Side-chain edits in a nanobody against an Orf172 domain protein

The target was the bacteriophage T5 Orf172 DNA-binding domain-containing protein of Pyruvatibacter mobilis.

Target sequence: MTSDATGLRPTDNPAAGYVYLVKNPAWPGMVKVGSAADYEQRCRKYQTGDPYRAYEVIGALPFSDRLAAESAVLHELRDHHVSGEWFQVSEGRALHVLQTAPWEVLNELSTPPSD

Starting nanobody, numbered sequentially: QVQLVESGGGLVQAGGSLRLSCAASGRTSSLYTMGWFRQAPGKEREIVGAINLIDGRTYYADSVRGRVTISRDYAQNTVYLQMNSLKPEDTAVYYCAATKLILGRLSDIEGFSDYWGQGTQVTVSS

The two are predicted to dock like this:
């Protein structure tokens, strides 16, 4: 896909990136939380471990410090924790936690990419 | 605080075209998804399509696929809905809505949109 609307760039702020939510129909009622500079690329890597390639991104938000934001989301969902970064929580509840987080959202691209 | 204002609605003959605008003002820098919705008399509101404001990807409901195009103007904080080959069934009030979330499914946009415009009427005569 085109990269003309590139969001976050690790070289400009290496802490910047997305917190994202994924699901897989193999585990209904479960949401995985993660962070990455490029959540779509990360999700494609998850597919390599799934013969049905059924991981889906539910939603994402960009943050200036993705690891701090991820930790806050993990903490907010902690009562639903199952294993690793998987939580037994509805997609809507997880989206609400991501949407209402009280951390700084990276709210604009400070410099248009030269590419 | 974000305000969304739709414009461009009106009366058009079947087979015609119309371009709707959604102008955003206020603290718009953290909005990452904008959607277009419509509500015909006596029917539930339904999504028409959406745009990811980071990468420019667009998404469309099956009922309008091939007949509408969503685009944006960075400089004016404006998103457009170009509608072609209009049918009387397209008669509705059209709304824009916005959220800071990047959403993977069209069906989530209505419930997670924090901001809504007032709507603009589109009437397609046969």
């Amino acid at each position: 896909m085109t990269s003309d609307a590139t969001g976050l760039r690790p070289t400009d702020n290496p802490a910047a990136g997305y917190v994202y939510l994924v699901k897989n129909p193999a585990w209904p009622g479960m949401v995985k939380v993660g962070s990455a500079a490029d959540y779509e690329q990360r999700c494609r890597k998850y597919q390599t471990g799934d013969p049905y390639r059924a991981y889906e991104v539910i939603g994402a938000l960009p943050f200036s410090d993705r690891l701090a934001a991820e930790s806050a989301v993990l903490h907010e969902l902690r009562d639903h924790h199952v294993s690793g970064e998987w939580f037994q929580v509805s997609e809507g509840r997880a989206l609400h936690v991501l949407q209402t987080a009280p951390w700084e959202v990276l709210n604009e691209l400070s410099t248009p990419p030269s590419d | 605080q974000v305000q969304l204002v739709e414009s461009g609605g009106g009366l058009v003959q079947a087979g015609g075209s119309l371009r709707l605008s959604c102008a955003a003002s206020g603290r718009t820098s953290s909005l990452y998804t904008m959607g277009w919705f419509r509500q015909a008399p006596g029917k539930e509101r339904e999504i028409v399509g959406a745009i990811n404001l980071i990468d420019g990807r667009t998404y469309y409901a099956d009922s309008v696929r091939g007949r509408v195009t969503i685009s944006r103007d960075y400089a004016q904080n404006t998103v457009y809905l170009q509608m072609n080959s209009l049918k009387p069934e397209d008669t509705a009030v059209y709304y824009c809505a916005a959220t800071k979330l990047i959403l993977g499914r069209l069906s989530d946009i209505e419930g997670f949109s924090d901001y809504w415009g007032q709507g603009t009427q589109v009437t397609v005569s046969s």

All structures and binding outcomes were computational predictions, and none was measured.

The first mutant carried S107E, at a CDR3 serine with no stable target contact. Relative to the template (the best design so far), the edit was predicted to disfavor complex formation. The glutamate also made no stable contact, leaving the decline unexplained.

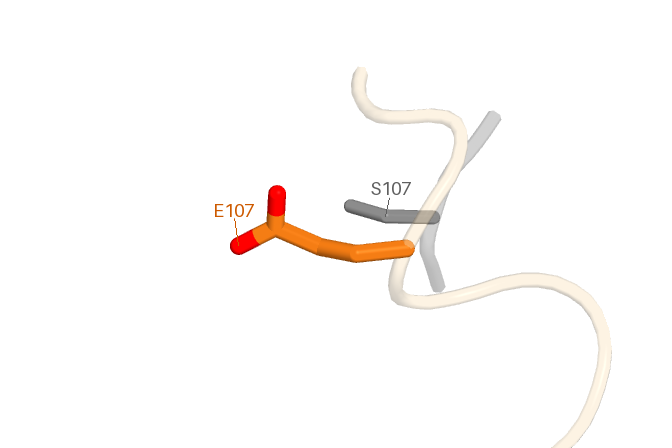
S107E, with the old side chain gray and the new orange; target residues, blue in close-ups, are too distant to appear. Each close-up shows one of several predicted models, with close polar atoms joined by dashes; the discussion ignores those that don't recur across predictions.

G56L replaced a CDR2 glycine that had no lasting contact with the target. Under this edit, predicted affinity fell sharply. The nanobody could no longer be placed reliably, perhaps because the loop needed a backbone shape that glycine allows.

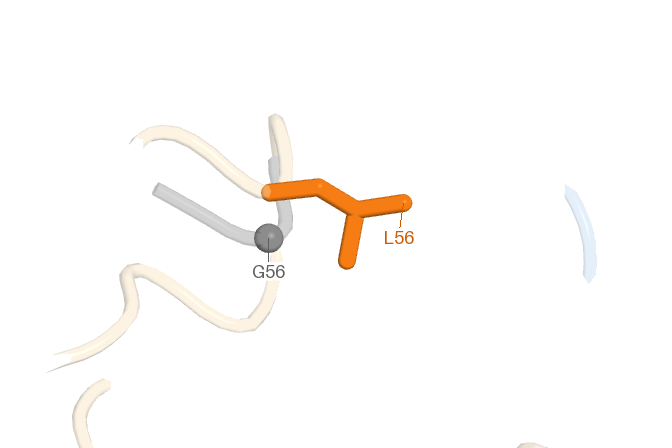
G56L, with no target residue near enough to draw.

The next mutant combined T99V, K100R and F112L in CDR3. T99 had grazed target Q99, K100 had lain against target L61 and Q99, and F112 had covered target G92, L95 and H96. In silico, affinity declined. V99 still grazed the target, but R100 lost the lysine's hydrogen bond to the target Q99 backbone, and L112 packed only against target L95. Looser packing may have contributed, though no single edit could be blamed.

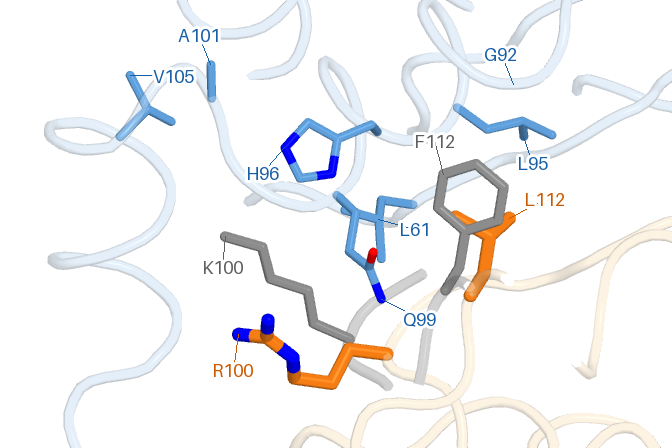
F112L and K100R near target L61, G92, L95, H96 and Q99.

K100R was then made alone, replacing the lysine beside target L61 and Q99. Versus the template, it was predicted to bind about equally well, and it was not kept. The arginine rested on target W103 instead, possibly offsetting the lost contacts.

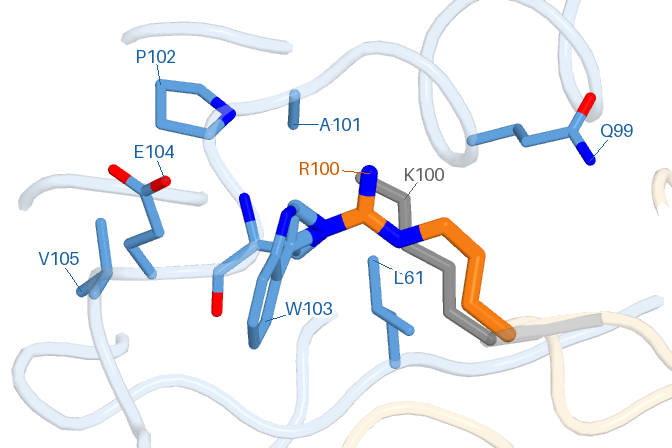
K100R near target L61, Q99 and W103.

L103W enlarged a CDR3 leucine that lay against L95 in a target helix. The edit was predicted to disfavor complex formation strongly. No dependable binding mode emerged, suggesting that the indole was too bulky for this site.

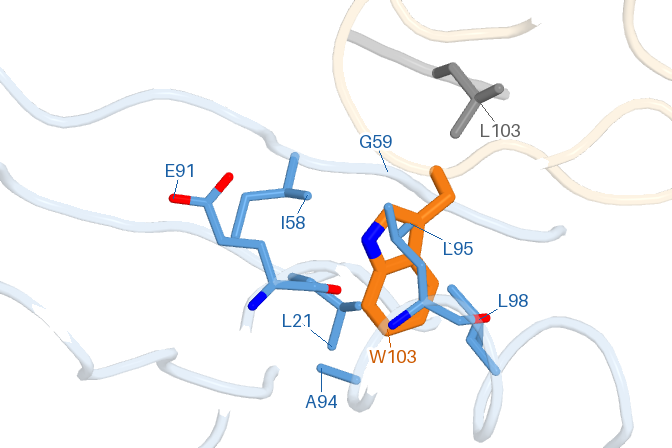
L103W overlaid on the template's pose, near target I58, E91, L95 and L98.

Another CDR3 mutant joined K100R, G104F, F112L and S113A. K100 and F112 had flanked target Q99, G104 had formed a backbone hydrogen bond with target I58, and S113 had lacked a stable partner. Under these edits, predicted affinity rose, and the mutant became the template. F104 spread across target Y39 and the strand residues V57, I58 and G59, while R100 met target L61 and L112 met target L95 and Q99. Burial of the new aromatic ring was a plausible cause, although G104F was not tested alone.

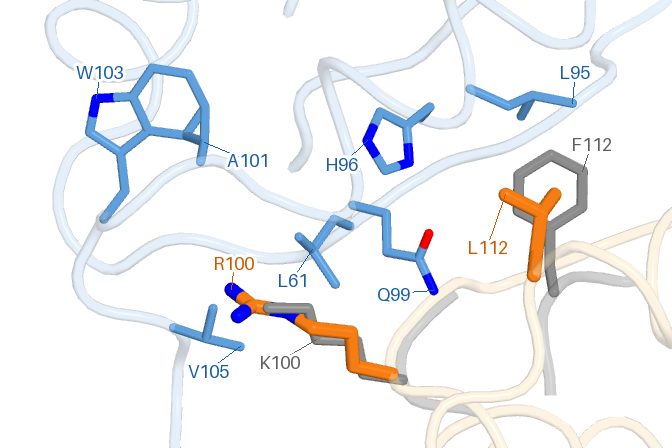
F112L and K100R near target L61, L95, H96 and Q99.

D108F replaced a CDR3 aspartate that rested on target L95. In silico, affinity was on par with the template, which was retained. The phenylalanine found no lasting partner, and contacts gained and lost elsewhere may have balanced out.

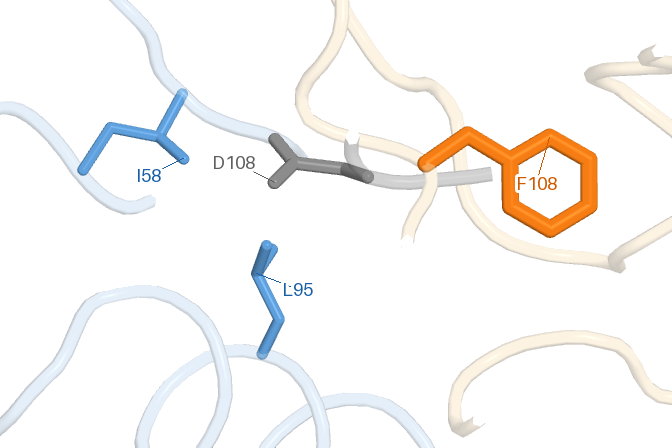
D108F near target I58 and L95.

Y32F, R57Y, L101Q and D114P together altered all three CDRs. Y32 had touched target L61, P62 and L109 and hydrogen-bonded to the target L106 backbone, while R57 had paired with target E40. L101 had nestled against target L61, L98 and Q99, and D114 had hydrogen-bonded to that glutamine. The mutant was predicted to bind far worse than the template. It could not be positioned with confidence. Losing a salt bridge, making a hydrophobic contact polar or constraining the backbone with proline could each have contributed.

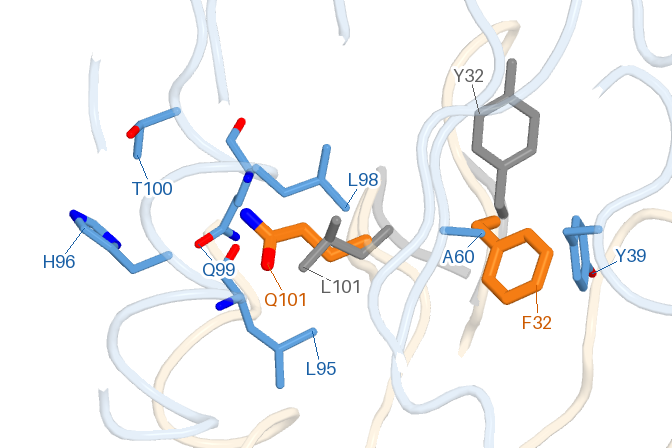
Y32F and L101Q overlaid on the template's pose, near target A60, L95, L98 and Q99.

R105K changed a CDR3 arginine that lay on target I58 and formed a salt bridge with target E91, close to the like charge of target K23. In the model, the edit strongly disfavored complex formation. The lysine stayed near target K23 but left I58 and paired with E56 instead. Positive charge alone thus seemed insufficient, and arginine's reach and flat guanidinium group probably mattered.

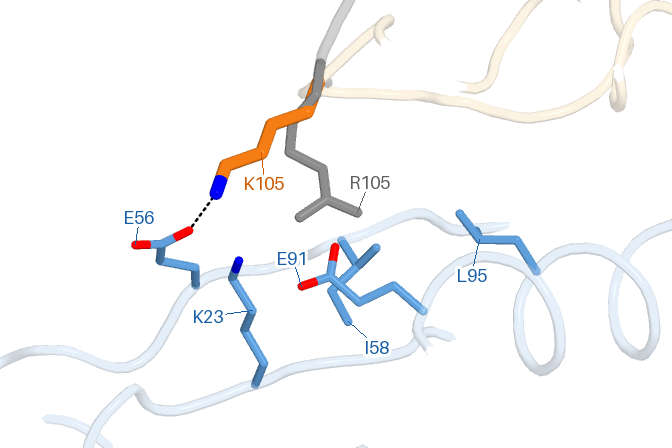
R105K near target K23, E56, I58 and E91.

The next mutant carried S29W, R105L and D114Q. S29 in CDR1 had hydrogen-bonded to the target N107 backbone, R105 had paired with target E91, and D114 had bonded to target Q99. Under these edits, predicted affinity fell. W29 found no stable partner, L105 only brushed target E91, and Q114 leaned on target Q99 without the hydrogen bond. Any of these lost polar interactions might have been responsible.

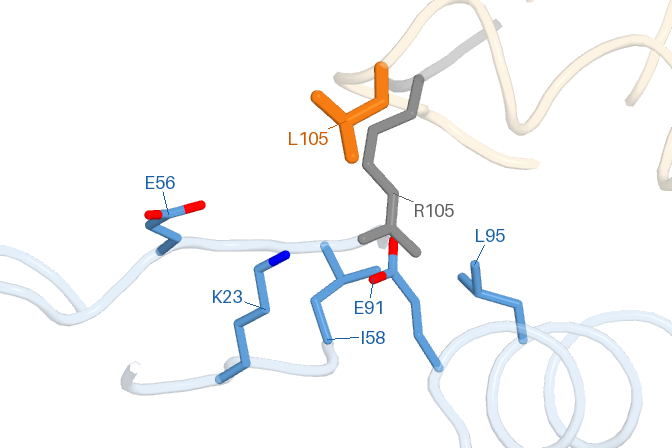
R105L near target K23, I58 and E91.

R100G removed a CDR3 side chain that lay against target L61. In silico, affinity declined relative to the template. The glycine scarcely reached that leucine and the nanobody shifted, perhaps because the loop had become more flexible.

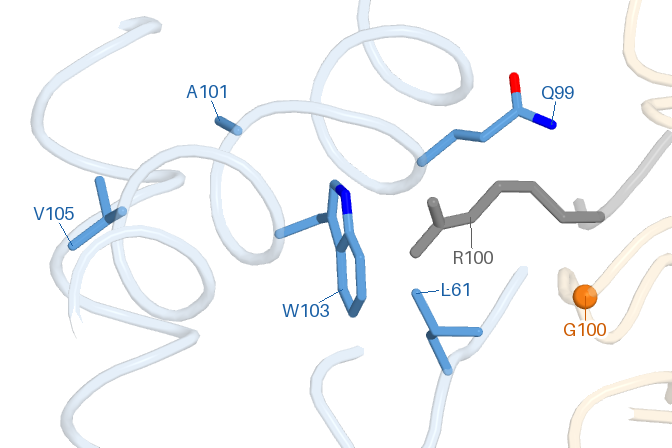
R100G near target L61, Q99 and W103.

L112Q replaced a CDR3 leucine that contacted target L95 and Q99. Versus the template, the mutant was predicted to bind far worse. The glutamine added hydrogen bonds to target Q99 and the target G92 backbone, but the nanobody moved and its D114 lost a hydrogen bond. Polar bonds apparently could not substitute for a hydrophobic side chain against this helix.

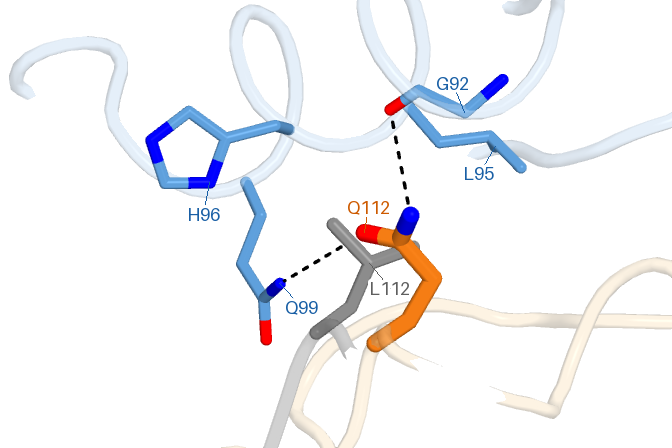
L112Q near target G92, L95, H96 and Q99.

T99V alone exchanged a hydroxyl for a methyl at the base of CDR3, where the threonine had grazed target Q99. The edit was predicted to favor complex formation and was carried forward. The valine's own contact remained marginal, but the pose changed: binder I54 reached target T6, L101 reached target L95, and R100 eased away from target L61. The benefit was probably indirect and, given the earlier decline in a mutant containing T99V, may have depended on the surrounding sequence.

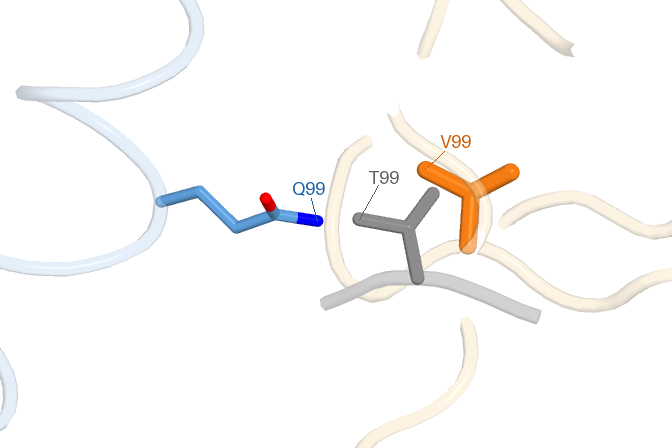
T99V near target Q99.

L31V, N52Q and D114N came next. L31 in CDR1 and N52 in CDR2 had lacked stable contacts, whereas D114 had hydrogen-bonded to target Q99. Under these edits, predicted affinity moved upward, and all three entered the template. V31 remained unengaged, Q52 brushed target Y39, and N114 kept the hydrogen bond without the charge. These small differences did not explain the gain.

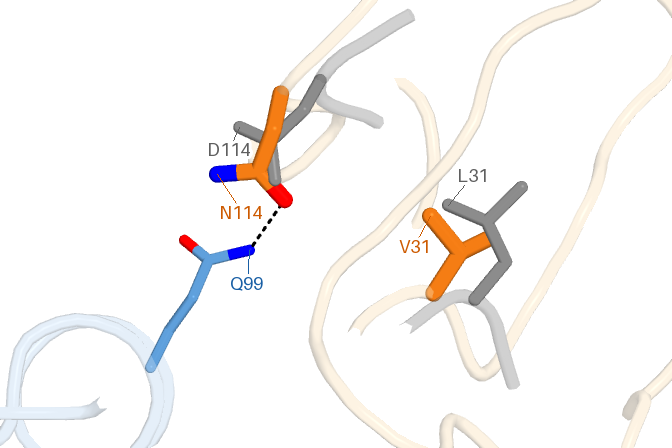
D114N and L31V, shown with target Q99.

Another mutant combined the reversions Q52N and N114D with D55G and F104V. In CDR2, Q52 had grazed target Y39, and D55 target A5 and T6. F104 had covered target Y39 and V57 to G59, and N114 had bonded to target Q99. In silico, affinity declined steeply. In a shifted pose, N52 and G55 had no stable contacts, D114 kept the bond, and V104 reached only target I58. Loss of the aromatic ring was a likely contributor, though its effect was not isolated.

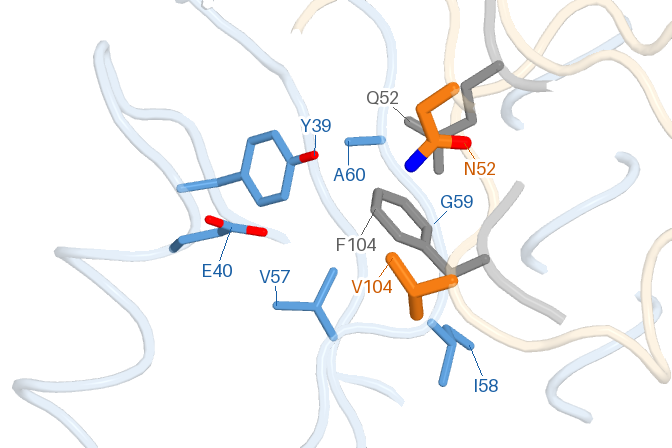
F104V and Q52N near target Y39, V57, I58 and G59.

R100H replaced the CDR3 arginine that now only skimmed target L61 and Q99. The mutant was predicted to bind about as well as the template and was not adopted. Histidine skimmed the same residues, suggesting a peripheral role for this side chain.

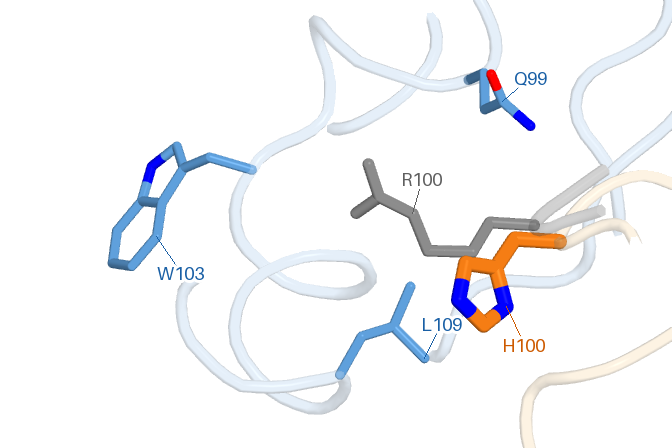
R100H near target Q99, W103 and L109.

The best design carried L31V, N52Q, T99V, K100R, G104F, F112L, S113A and D114N. It was predicted to bind far better than the starting nanobody, through a confidently modelled interface.

Final sequence: QVQLVESGGGLVQAGGSLRLSCAASGRTSSVYTMGWFRQAPGKEREIVGAIQLIDGRTYYADSVRGRVTISRDYAQNTVYLQMNSLKPEDTAVYYCAAVRLILFRLSDIEGLANYWGQGTQVTVSS

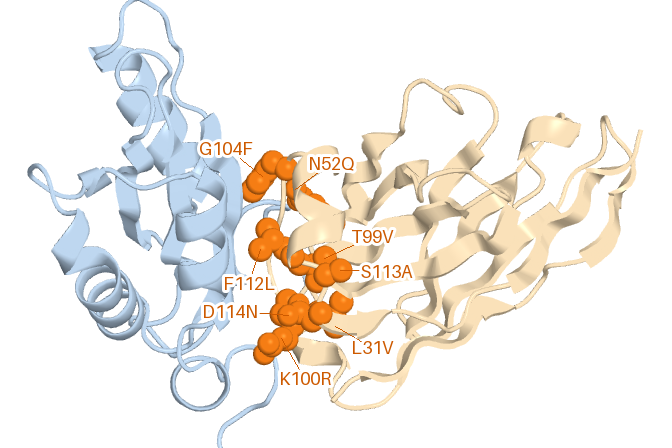
The final complex, with the target pale blue, the nanobody pale orange and side chains that differ from the start as orange spheres.

Overall, the predictions favored a largely hydrophobic CDR3 spanning a target strand and helix. Binder L101 and a nonpolar residue at 112 covered the helix around target L95 and Q99, I102 paired its backbone with target A60, and an aromatic residue at 104 appeared to suit the patch from target Y39 to the V57–G59 strand. Arginine was preferred at binder 105, opposite target E91, and valine at binder 99 helped once the loop had been edited. Binder Y32 on target L61 and P62, I54 on target Y18, R57 opposite target E40 and a hydrogen bond from 114 to target Q99 completed the interface, though none was tested alone.

Binder position 100 tolerated lysine, arginine or histidine, but glycine was disfavored. The predictions weighed most clearly against leucine at binder 56, tryptophan at 103, lysine at 105 and glutamine at 112.